Interviewer: The target is a DUF5678 domain-containing protein from Brachyspira, possibly just one domain of it: MNEPTLEEVQKEIDKNYDFFLKELPNIINLYNNKYALLKNAEIIDYFDTMDDAIKYAKIRFEDGLYSIQKVNETPVSLGYIGSFLNA

The starting binder is a nanobody, numbered sequentially along its chain: DVQLVESGGGSVQAGGSLRLSCAASGKVFSLLVAGWFRQAPGKEREGVAAGRRKDNKTYYADSVKGRFTVSLDNAENTVYLQMNSLKPEDTALYYCAAVVSYYDDSGVPVPEDYWGQGTQVTVSS

This is the structural model for those sequences.
Amino acid sequence: MNEPTLEEVQKEIDKNYDFFLKELPNIINLYNNKYALLKNAEIIDYFDTMDDAIKYAKIRFEDGLYSIQKVNETPVSLGYIGSFLNA
Amino acid sequence: DVQLVESGGGSVQAGGSLRLSCAASGKVFSLLVAGWFRQAPGKEREGVAAGRRKDNKTYYADSVKGRFTVSLDNAENTVYLQMNSLKPEDTALYYCAAVVSYYDDSGVPVPEDYWGQGTQVTVSS
Repeated sequence: MNEPTLEEVQKEIDKNYDFFLKELPNIINLYNNKYALLKNAEIIDYFDTMDDAIKYAKIRFEDGLYSIQKVNETPVSLGYIGSFLNA
Repeated sequence: DVQLVESGGGSVQAGGSLRLSCAASGKVFSLLVAGWFRQAPGKEREGVAAGRRKDNKTYYADSVKGRFTVSLDNAENTVYLQMNSLKPEDTALYYCAAVVSYYDDSGVPVPEDYWGQGTQVTVSS
């Protein structure tokens, strides 16, 4: 059994989020309002609900290292903030 | 159920200082990115400052560089905006916004975007 540490989980979330922001312009028109499952800075697949993504991830990835990100644009401009931080 | 709660706004004379706080409440794992926007009456909302937790990379609007400092307190899941040398043109409703990783019902941390309700900053001459 391999339970990840909080540090490992945080690092996974960070790298996945950075990748997600970079890819968002490419995927938003196709997958708006879907949930992306990310692992090791890659998008694994998209799901209609968060629960579906979690079920899939728990079966497929026993190390517990992955994240789920809703695909959307927001008026808050978090993509805008992320674009500045990544530029 | 996550909320962003701002505090620290108010009225101050030009040249003064204020410190805004925005705390994420609920079952929060971490803040990934957090920052501040502002909107003055009759103007469009603009980004003011933002910080990224993992490497402390920051963004500042040109109009606030050298006067404002954004910081993240990872232990308290709180973002601050230290505002120095305030000018009447800084008068606005200030909003925090953050990407918060919260624990869902299954105990999985999930990043999601949140906005605060806003706190008024008024700078008089």

How does it sit?

Designer: The structures and changes in binding here are all computed, not measured. The binder's CDR1 lies against the target helix carrying Q10, I13 and Y17. CDR2 forms salt bridges with target D14 and D18 and reaches F84 and L85. CDR3 touches target M50, I54 and Y66, among others, while the framework meets P75, V76 and I81.

Interviewer: Binder L32, in CDR1, rests on target I13 and Y17. How does L32R affect the bound state?

Designer: It is predicted to be greatly destabilised, so the starting design stays. No reliable pose emerges for this candidate. Presumably a long, charged side chain is poorly tolerated on that hydrophobic patch.

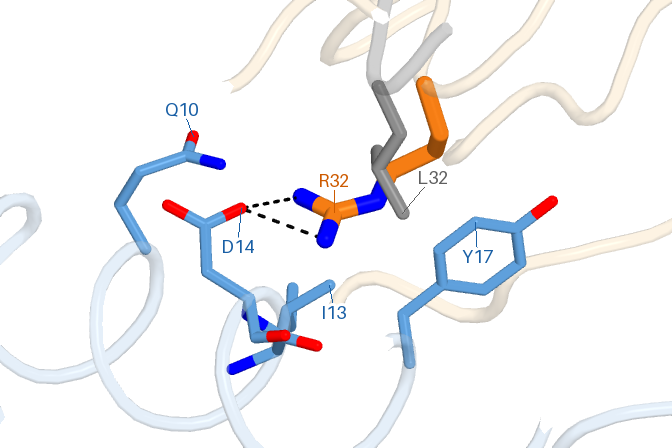
The L32R swap near target Q10, I13, D14 and Y17, with the old side chain gray, the new one orange and target residues blue. Throughout, dashed lines are the polar contacts of just the one model drawn; some don't hold up in repeat predictions, and the text doesn't count them.

Interviewer: In CDR3, binder P111 only grazes target I13, I68 and Q69. Would you keep P111A or drop it?

Designer: Keep it; predicted binding improves, making this the best design so far. The backbone of A111 hydrogen-bonds to Q69 and to the backbones of I68 and K70, along a target strand. Proline has no amide hydrogen to donate and restricts the chain, so replacing it probably lets the loop pair with that strand.

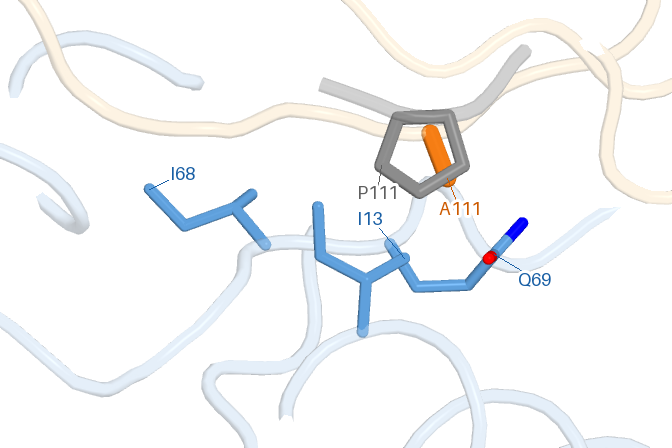
P111A beside target I13, I68 and Q69.

Interviewer: Would ordering L32F, putting a ring where leucine meets target I13 and Y17, give me a better binder?

Designer: No, a much worse one by prediction. Phenylalanine touches I13 and D14 but leaves Y17, and binder P109 and V110 lose contacts with the target strand. The ring may be too bulky to sit as leucine does.

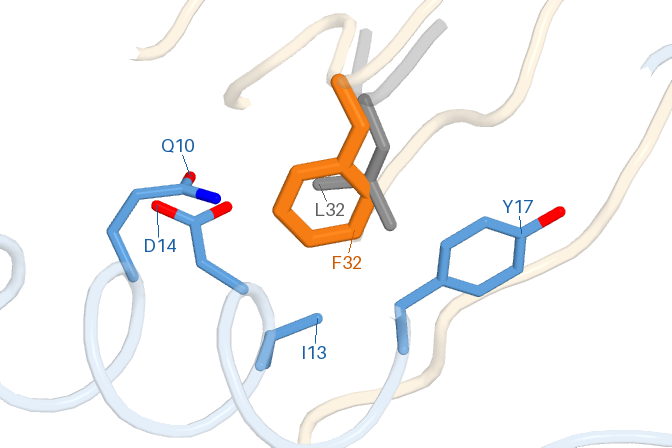
L32F with target Q10, I13, D14 and Y17.

Interviewer: Binder K54, in CDR2, forms a salt bridge with target D18. Is binding lower or higher after K54Y?

Designer: Neither; it is computed to be essentially the same, so lysine stays. Tyrosine lies against target D14 and D18 and hydrogen-bonds to D18, which plausibly makes up for the lost charge pair.

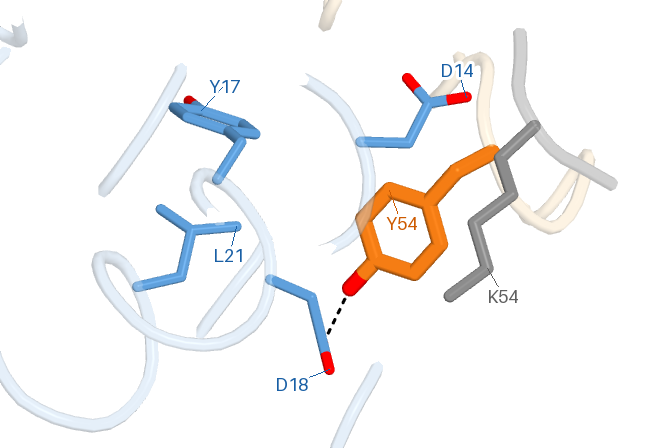
K54Y near target D14, Y17, D18 and L21.

Interviewer: Binder F29, in CDR1, packs against target L6, V9, Q10 and I13. Would F29S be expected to raise or lower binding?

Designer: Raise it, most likely, and this becomes the best design so far. Serine merely brushes Q10, while binder E112 gains a hydrogen bond to target Y35. Losing so much hydrophobic contact would usually hurt, and the contacts don't fully explain the gain. Perhaps removing the ring lets CDR3 settle differently.

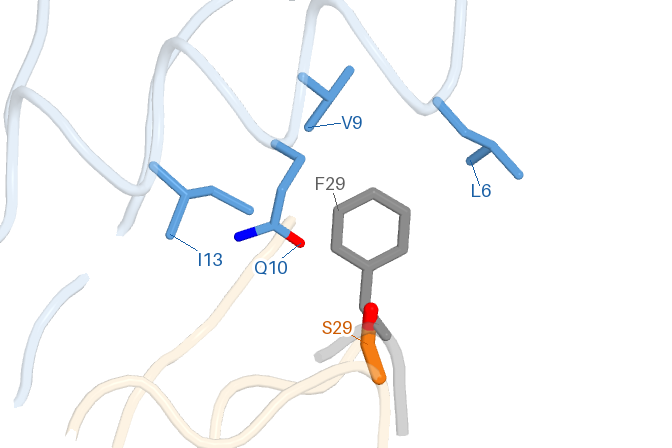
F29S beside target L6, V9, Q10 and I13.

Interviewer: Binder Y103, in CDR3, leans on target L6 and V9. Is Y103F a gain or a loss?

Designer: Seemingly neither; the prediction is a wash, and tyrosine remains. Phenylalanine covers the same residues, suggesting that the ring makes the contact and the hydroxyl adds little.

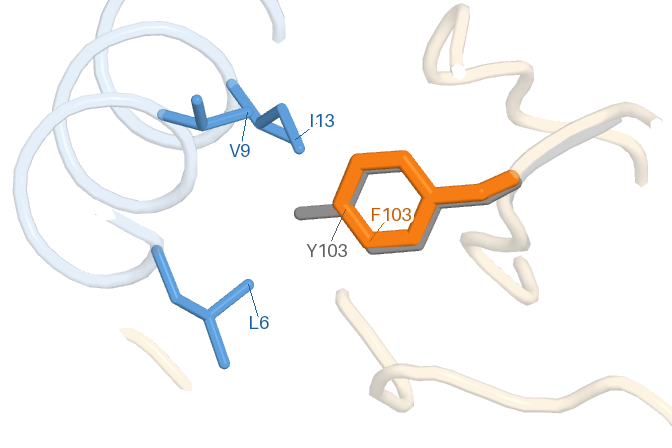
Y103F near target L6, V9 and I13.

Interviewer: Binder G51, in CDR2, has no lasting contact with the target. What does G51A do to the bound state?

Designer: The modelled bound state is essentially unaltered, so we retain glycine. Alanine makes no lasting contact either, and its methyl group appears to be tolerated without contributing.

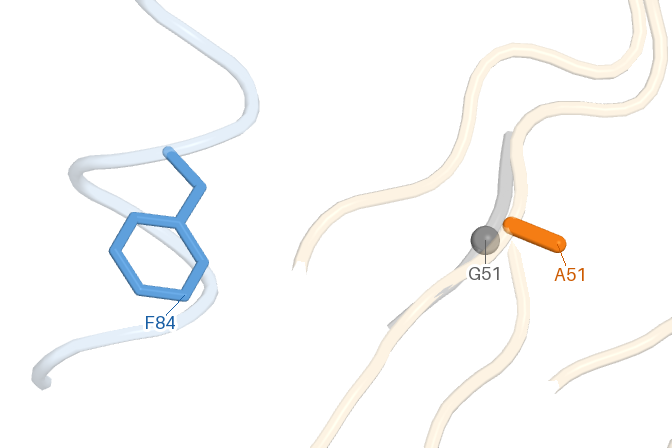
G51A with target F84.

Interviewer: Binder Y59, also in CDR2, sits against target F84. Keep Y59S or drop it?

Designer: Either way; predicted binding doesn't really shift, and the swap isn't carried forward. Serine still touches F84, and binder D113 picks up target P75. An aromatic ring seems unnecessary at position 59.

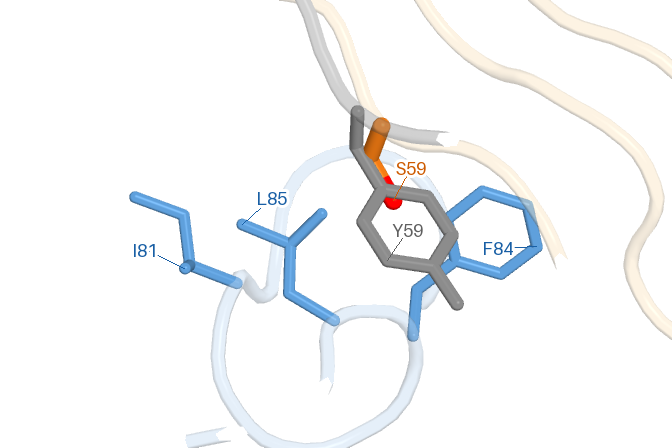
Y59S near target I81, F84 and L85.

Interviewer: In CDR3, binder S101 has only a glancing contact with target I13. Would S101G give me a better binder than I have now?

Designer: No, it is predicted to be far worse, so serine stays. Glycine has no stable contact with the target, but losing so faint a touch hardly explains the drop. Its flexibility may make the loop's bound shape harder to hold.

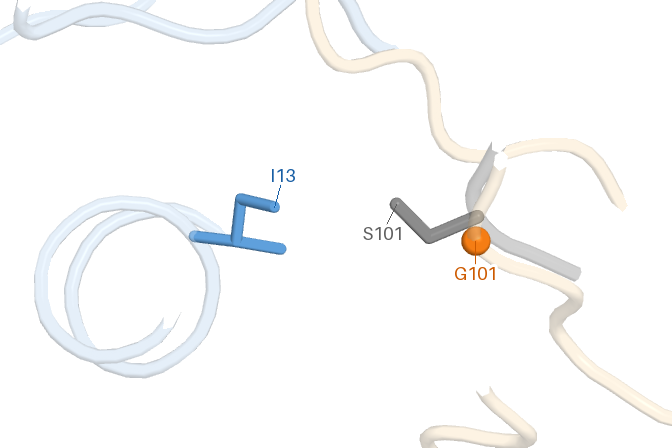
S101G beside target I13.

Interviewer: Binder V110, in CDR3, nestles against target M50 and I68. Is binding lower or higher with V110K?

Designer: Far lower in the prediction, and the swap is discarded. The candidate has no dependable pose from which to read contacts. Burying a charge against methionine and isoleucine would be costly, which is the likely cause.

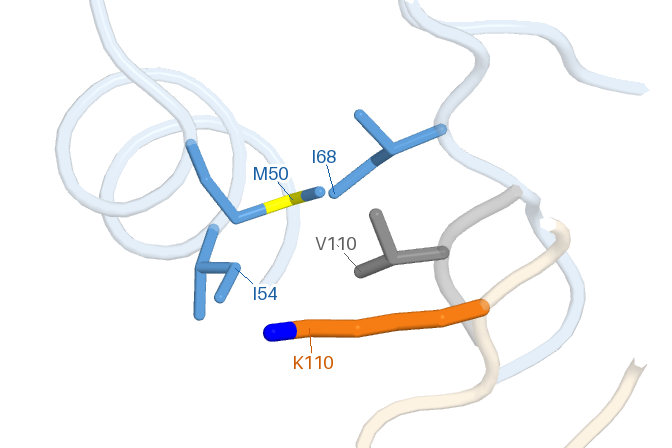
V110K among target M50, I54 and I68.

Interviewer: With A111 and S29 both in place, binder L32 still contacts target I13 and Y17. Would L32F be expected to raise or lower binding on this background?

Designer: Most likely lower it, by a wide margin, so leucine stays. The ring meets Q10 and I13 but again misses Y17. Hydrogen bonds from binder S30 to target Q10 and from binder E112 to target Y35 disappear. Being hydrophobic apparently isn't enough here.

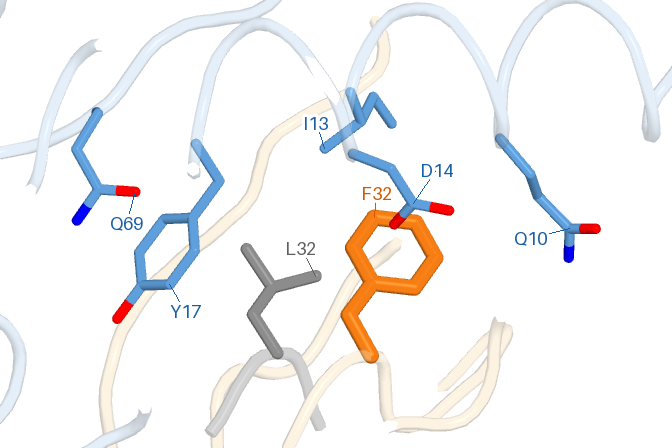
L32F with target Q10, I13, D14, Y17 and Q69.

Interviewer: Binder E112, in CDR3, hydrogen-bonds to target Y35 and lies along K70. Is E112I a gain or a loss?

Designer: Seemingly a loss in predicted binding, so we keep glutamate. Isoleucine still reaches K70, but its side chain cannot hydrogen-bond to Y35. That bond, and perhaps a negative charge near the lysine, appears to be worth having.

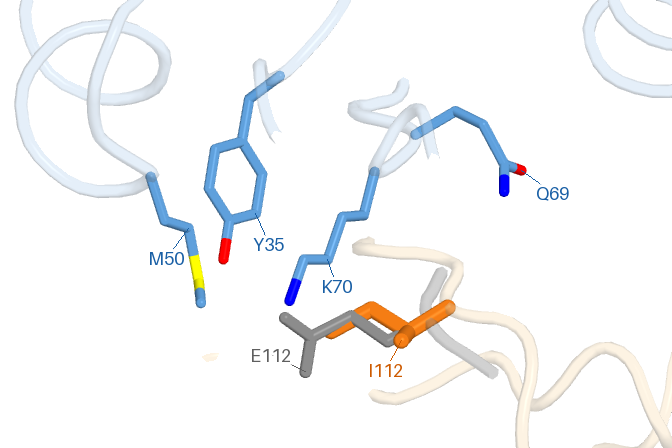
E112I near target Y35, M50, Q69 and K70.

Interviewer: L32T puts a smaller, polar residue where the binder's leucine spans target I13 and Y17. How does the bound state respond?

Designer: It is strongly destabilised in the model, and the swap is set aside. Threonine holds Y17 but loses I13, while binder V110 and E112 come away from target I68 and K70. It is probably too short and polar to fill leucine's place.

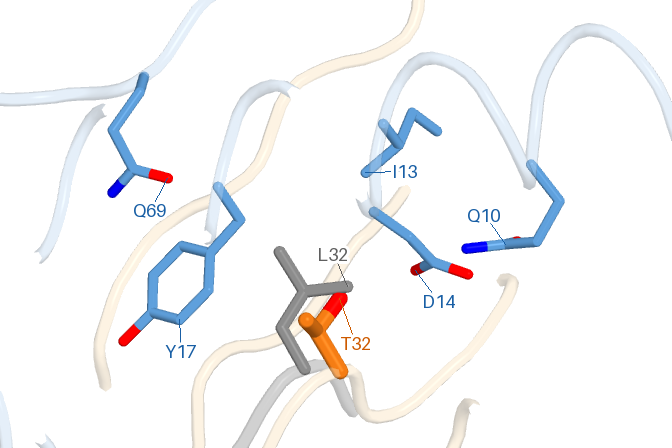
L32T with target Q10, I13, D14, Y17 and Q69.

Interviewer: What about V110H, where the binder's valine touches target M50 and I68? Keep it or drop it?

Designer: Drop it; predicted binding suffers. Histidine reaches both residues, but binder A111 loses its backbone bond to target K70, and binder E112 its bond to target Y35. The larger, polar ring may push the loop off the strand. Together with the lysine result, this suggests a site suited to something compact and nonpolar.

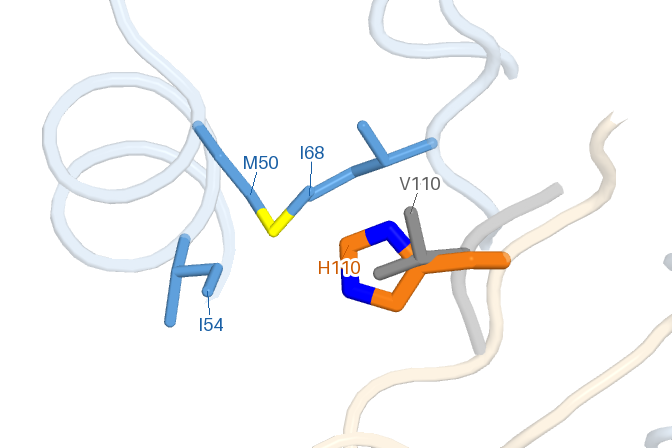
V110H among target M50, I54 and I68.

Interviewer: L32N replaces the binder's leucine on target I13 and Y17 with an amide of similar shape. Would ordering that get me a better binder?

Designer: No, the prediction is a far worse binder. Asparagine keeps no consistent contact with the target, and binder S30 loses its hydrogen bond to target Q10. A similar outline seems little use without a hydrophobic surface.

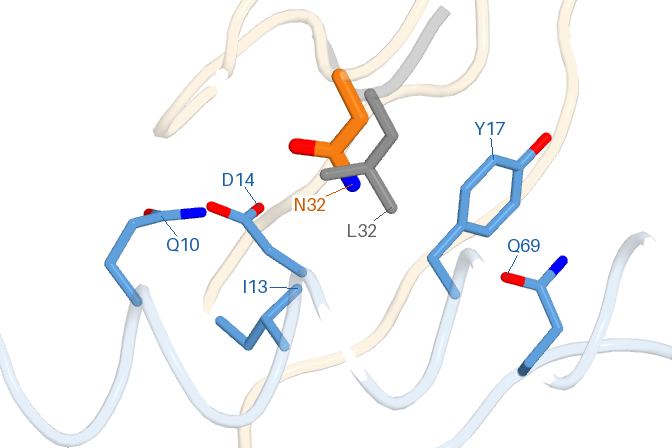
L32N with target Q10, I13, D14, Y17 and Q69.

Interviewer: Binder P109, in CDR3, touches target V9, I13 and S67, and its backbone hydrogen-bonds to that of I68. Is binding lower or higher after P109W?

Designer: Much lower, as computed, so proline remains. Tryptophan preserves the backbone bond and contacts target L6, V9 and I13. However, binder Y103, D104 and V108 lose their contacts with target V9, I54 and K58, respectively. The large ring probably displaces its neighbours, and proline's rigidity may be missed too.

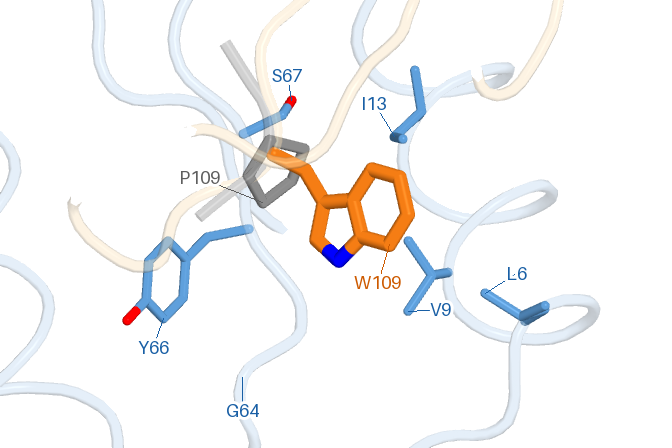
P109W near target L6, V9, I13, Y66 and S67.

Interviewer: Take L32Y, again at the binder's contact with target I13 and Y17. Relative to the best design so far, should it raise or lower binding?

Designer: It is expected to lower it sharply, so it isn't adopted. Tyrosine meets target D14 and Y17 and hydrogen-bonds to D18, but gives up I13. Binder V110 and E112 also lose target I68 and K70. The new bond apparently cannot make up for a poorly fitting ring.

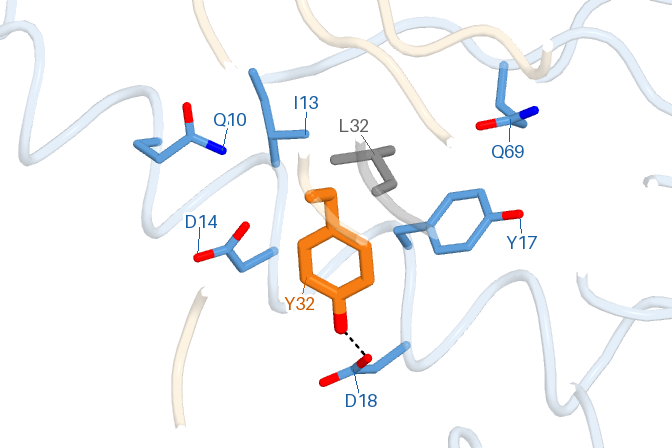
L32Y with target I13, D14, Y17 and D18.

Interviewer: Binder R52, in CDR2, now forms a salt bridge with target D18. Do you see R52Y as a gain or a loss?

Designer: Seemingly a gain in predicted binding, and it becomes the best design so far. Tyrosine settles against target L21 and Y80, and binder S106 gains contact with target K58. Covering those nonpolar surfaces probably outweighs the salt bridge, especially with binder K54 available to pair with D18.

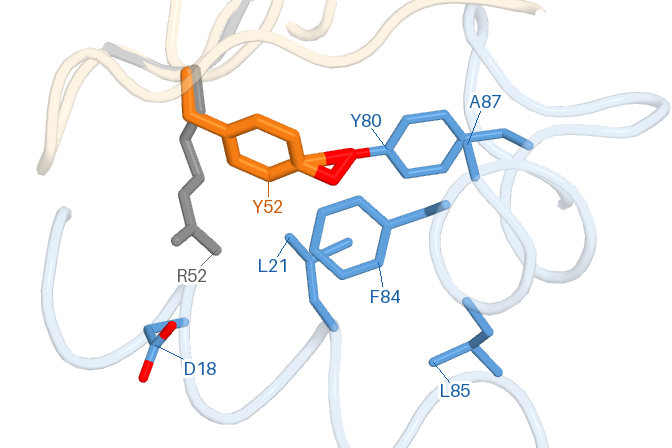
R52Y near target D18, L21, Y80 and F84.

Interviewer: L32I changes only the branching of the binder side chain resting on target I13 and Y17. What happens to the bound state?

Designer: It is predicted to be destabilised, so leucine is retained. Isoleucine touches both residues, but binder Y52 leaves target L21 for Y17 and a hydrogen bond to D18. Branching closer to the backbone may disturb the surrounding fit, even with the same hydrophobic character.

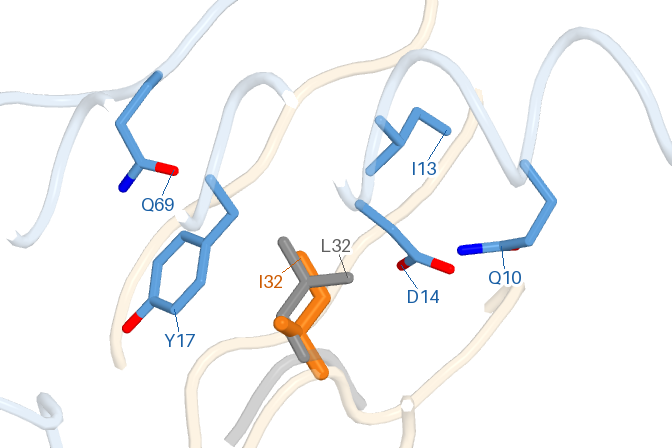
L32I with target Q10, I13, D14, Y17 and Q69.

Interviewer: Which design is best overall?

Designer: The one combining P111A, F29S and R52Y, which is predicted to bind far better than the start and has a confidently modelled interface: DVQLVESGGGSVQAGGSLRLSCAASGKVSSLLVAGWFRQAPGKEREGVAAGYRKDNKTYYADSVKGRFTVSLDNAENTVYLQMNSLKPEDTALYYCAAVVSYYDDSGVPVAEDYWGQGTQVTVSS

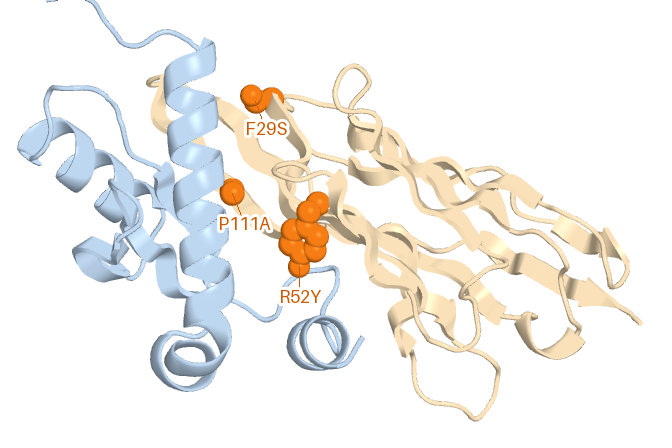
The whole final complex, with the target pale blue, the binder pale orange and the side chains changed from the start as orange spheres.

Interviewer: So what does this target want from a binder?

Designer: The predictions favor leucine at binder position 32, across target I13 and Y17. Every alternative tried does worse, whether charged, polar, aromatic or differently branched.

They also favor a CDR3 that pairs with the target strand from S67 to K70. That means proline at binder 109, compact, nonpolar valine at 110 against target M50 and I68, alanine rather than proline at 111, and glutamate at 112 to bond with target Y35. Avoid tryptophan at 109, large polar residues at 110 and glycine at 101.

In CDR2, they favor tyrosine at binder 52 against target L21 and Y80, with binder R53 and K54 meeting target D14 and D18, though tyrosine serves about as well at 54. Binder positions 51, 59 and 103 tolerate the swaps tried. At 29, serine is preferred to phenylalanine, so more hydrophobic contact does not always mean better predicted binding.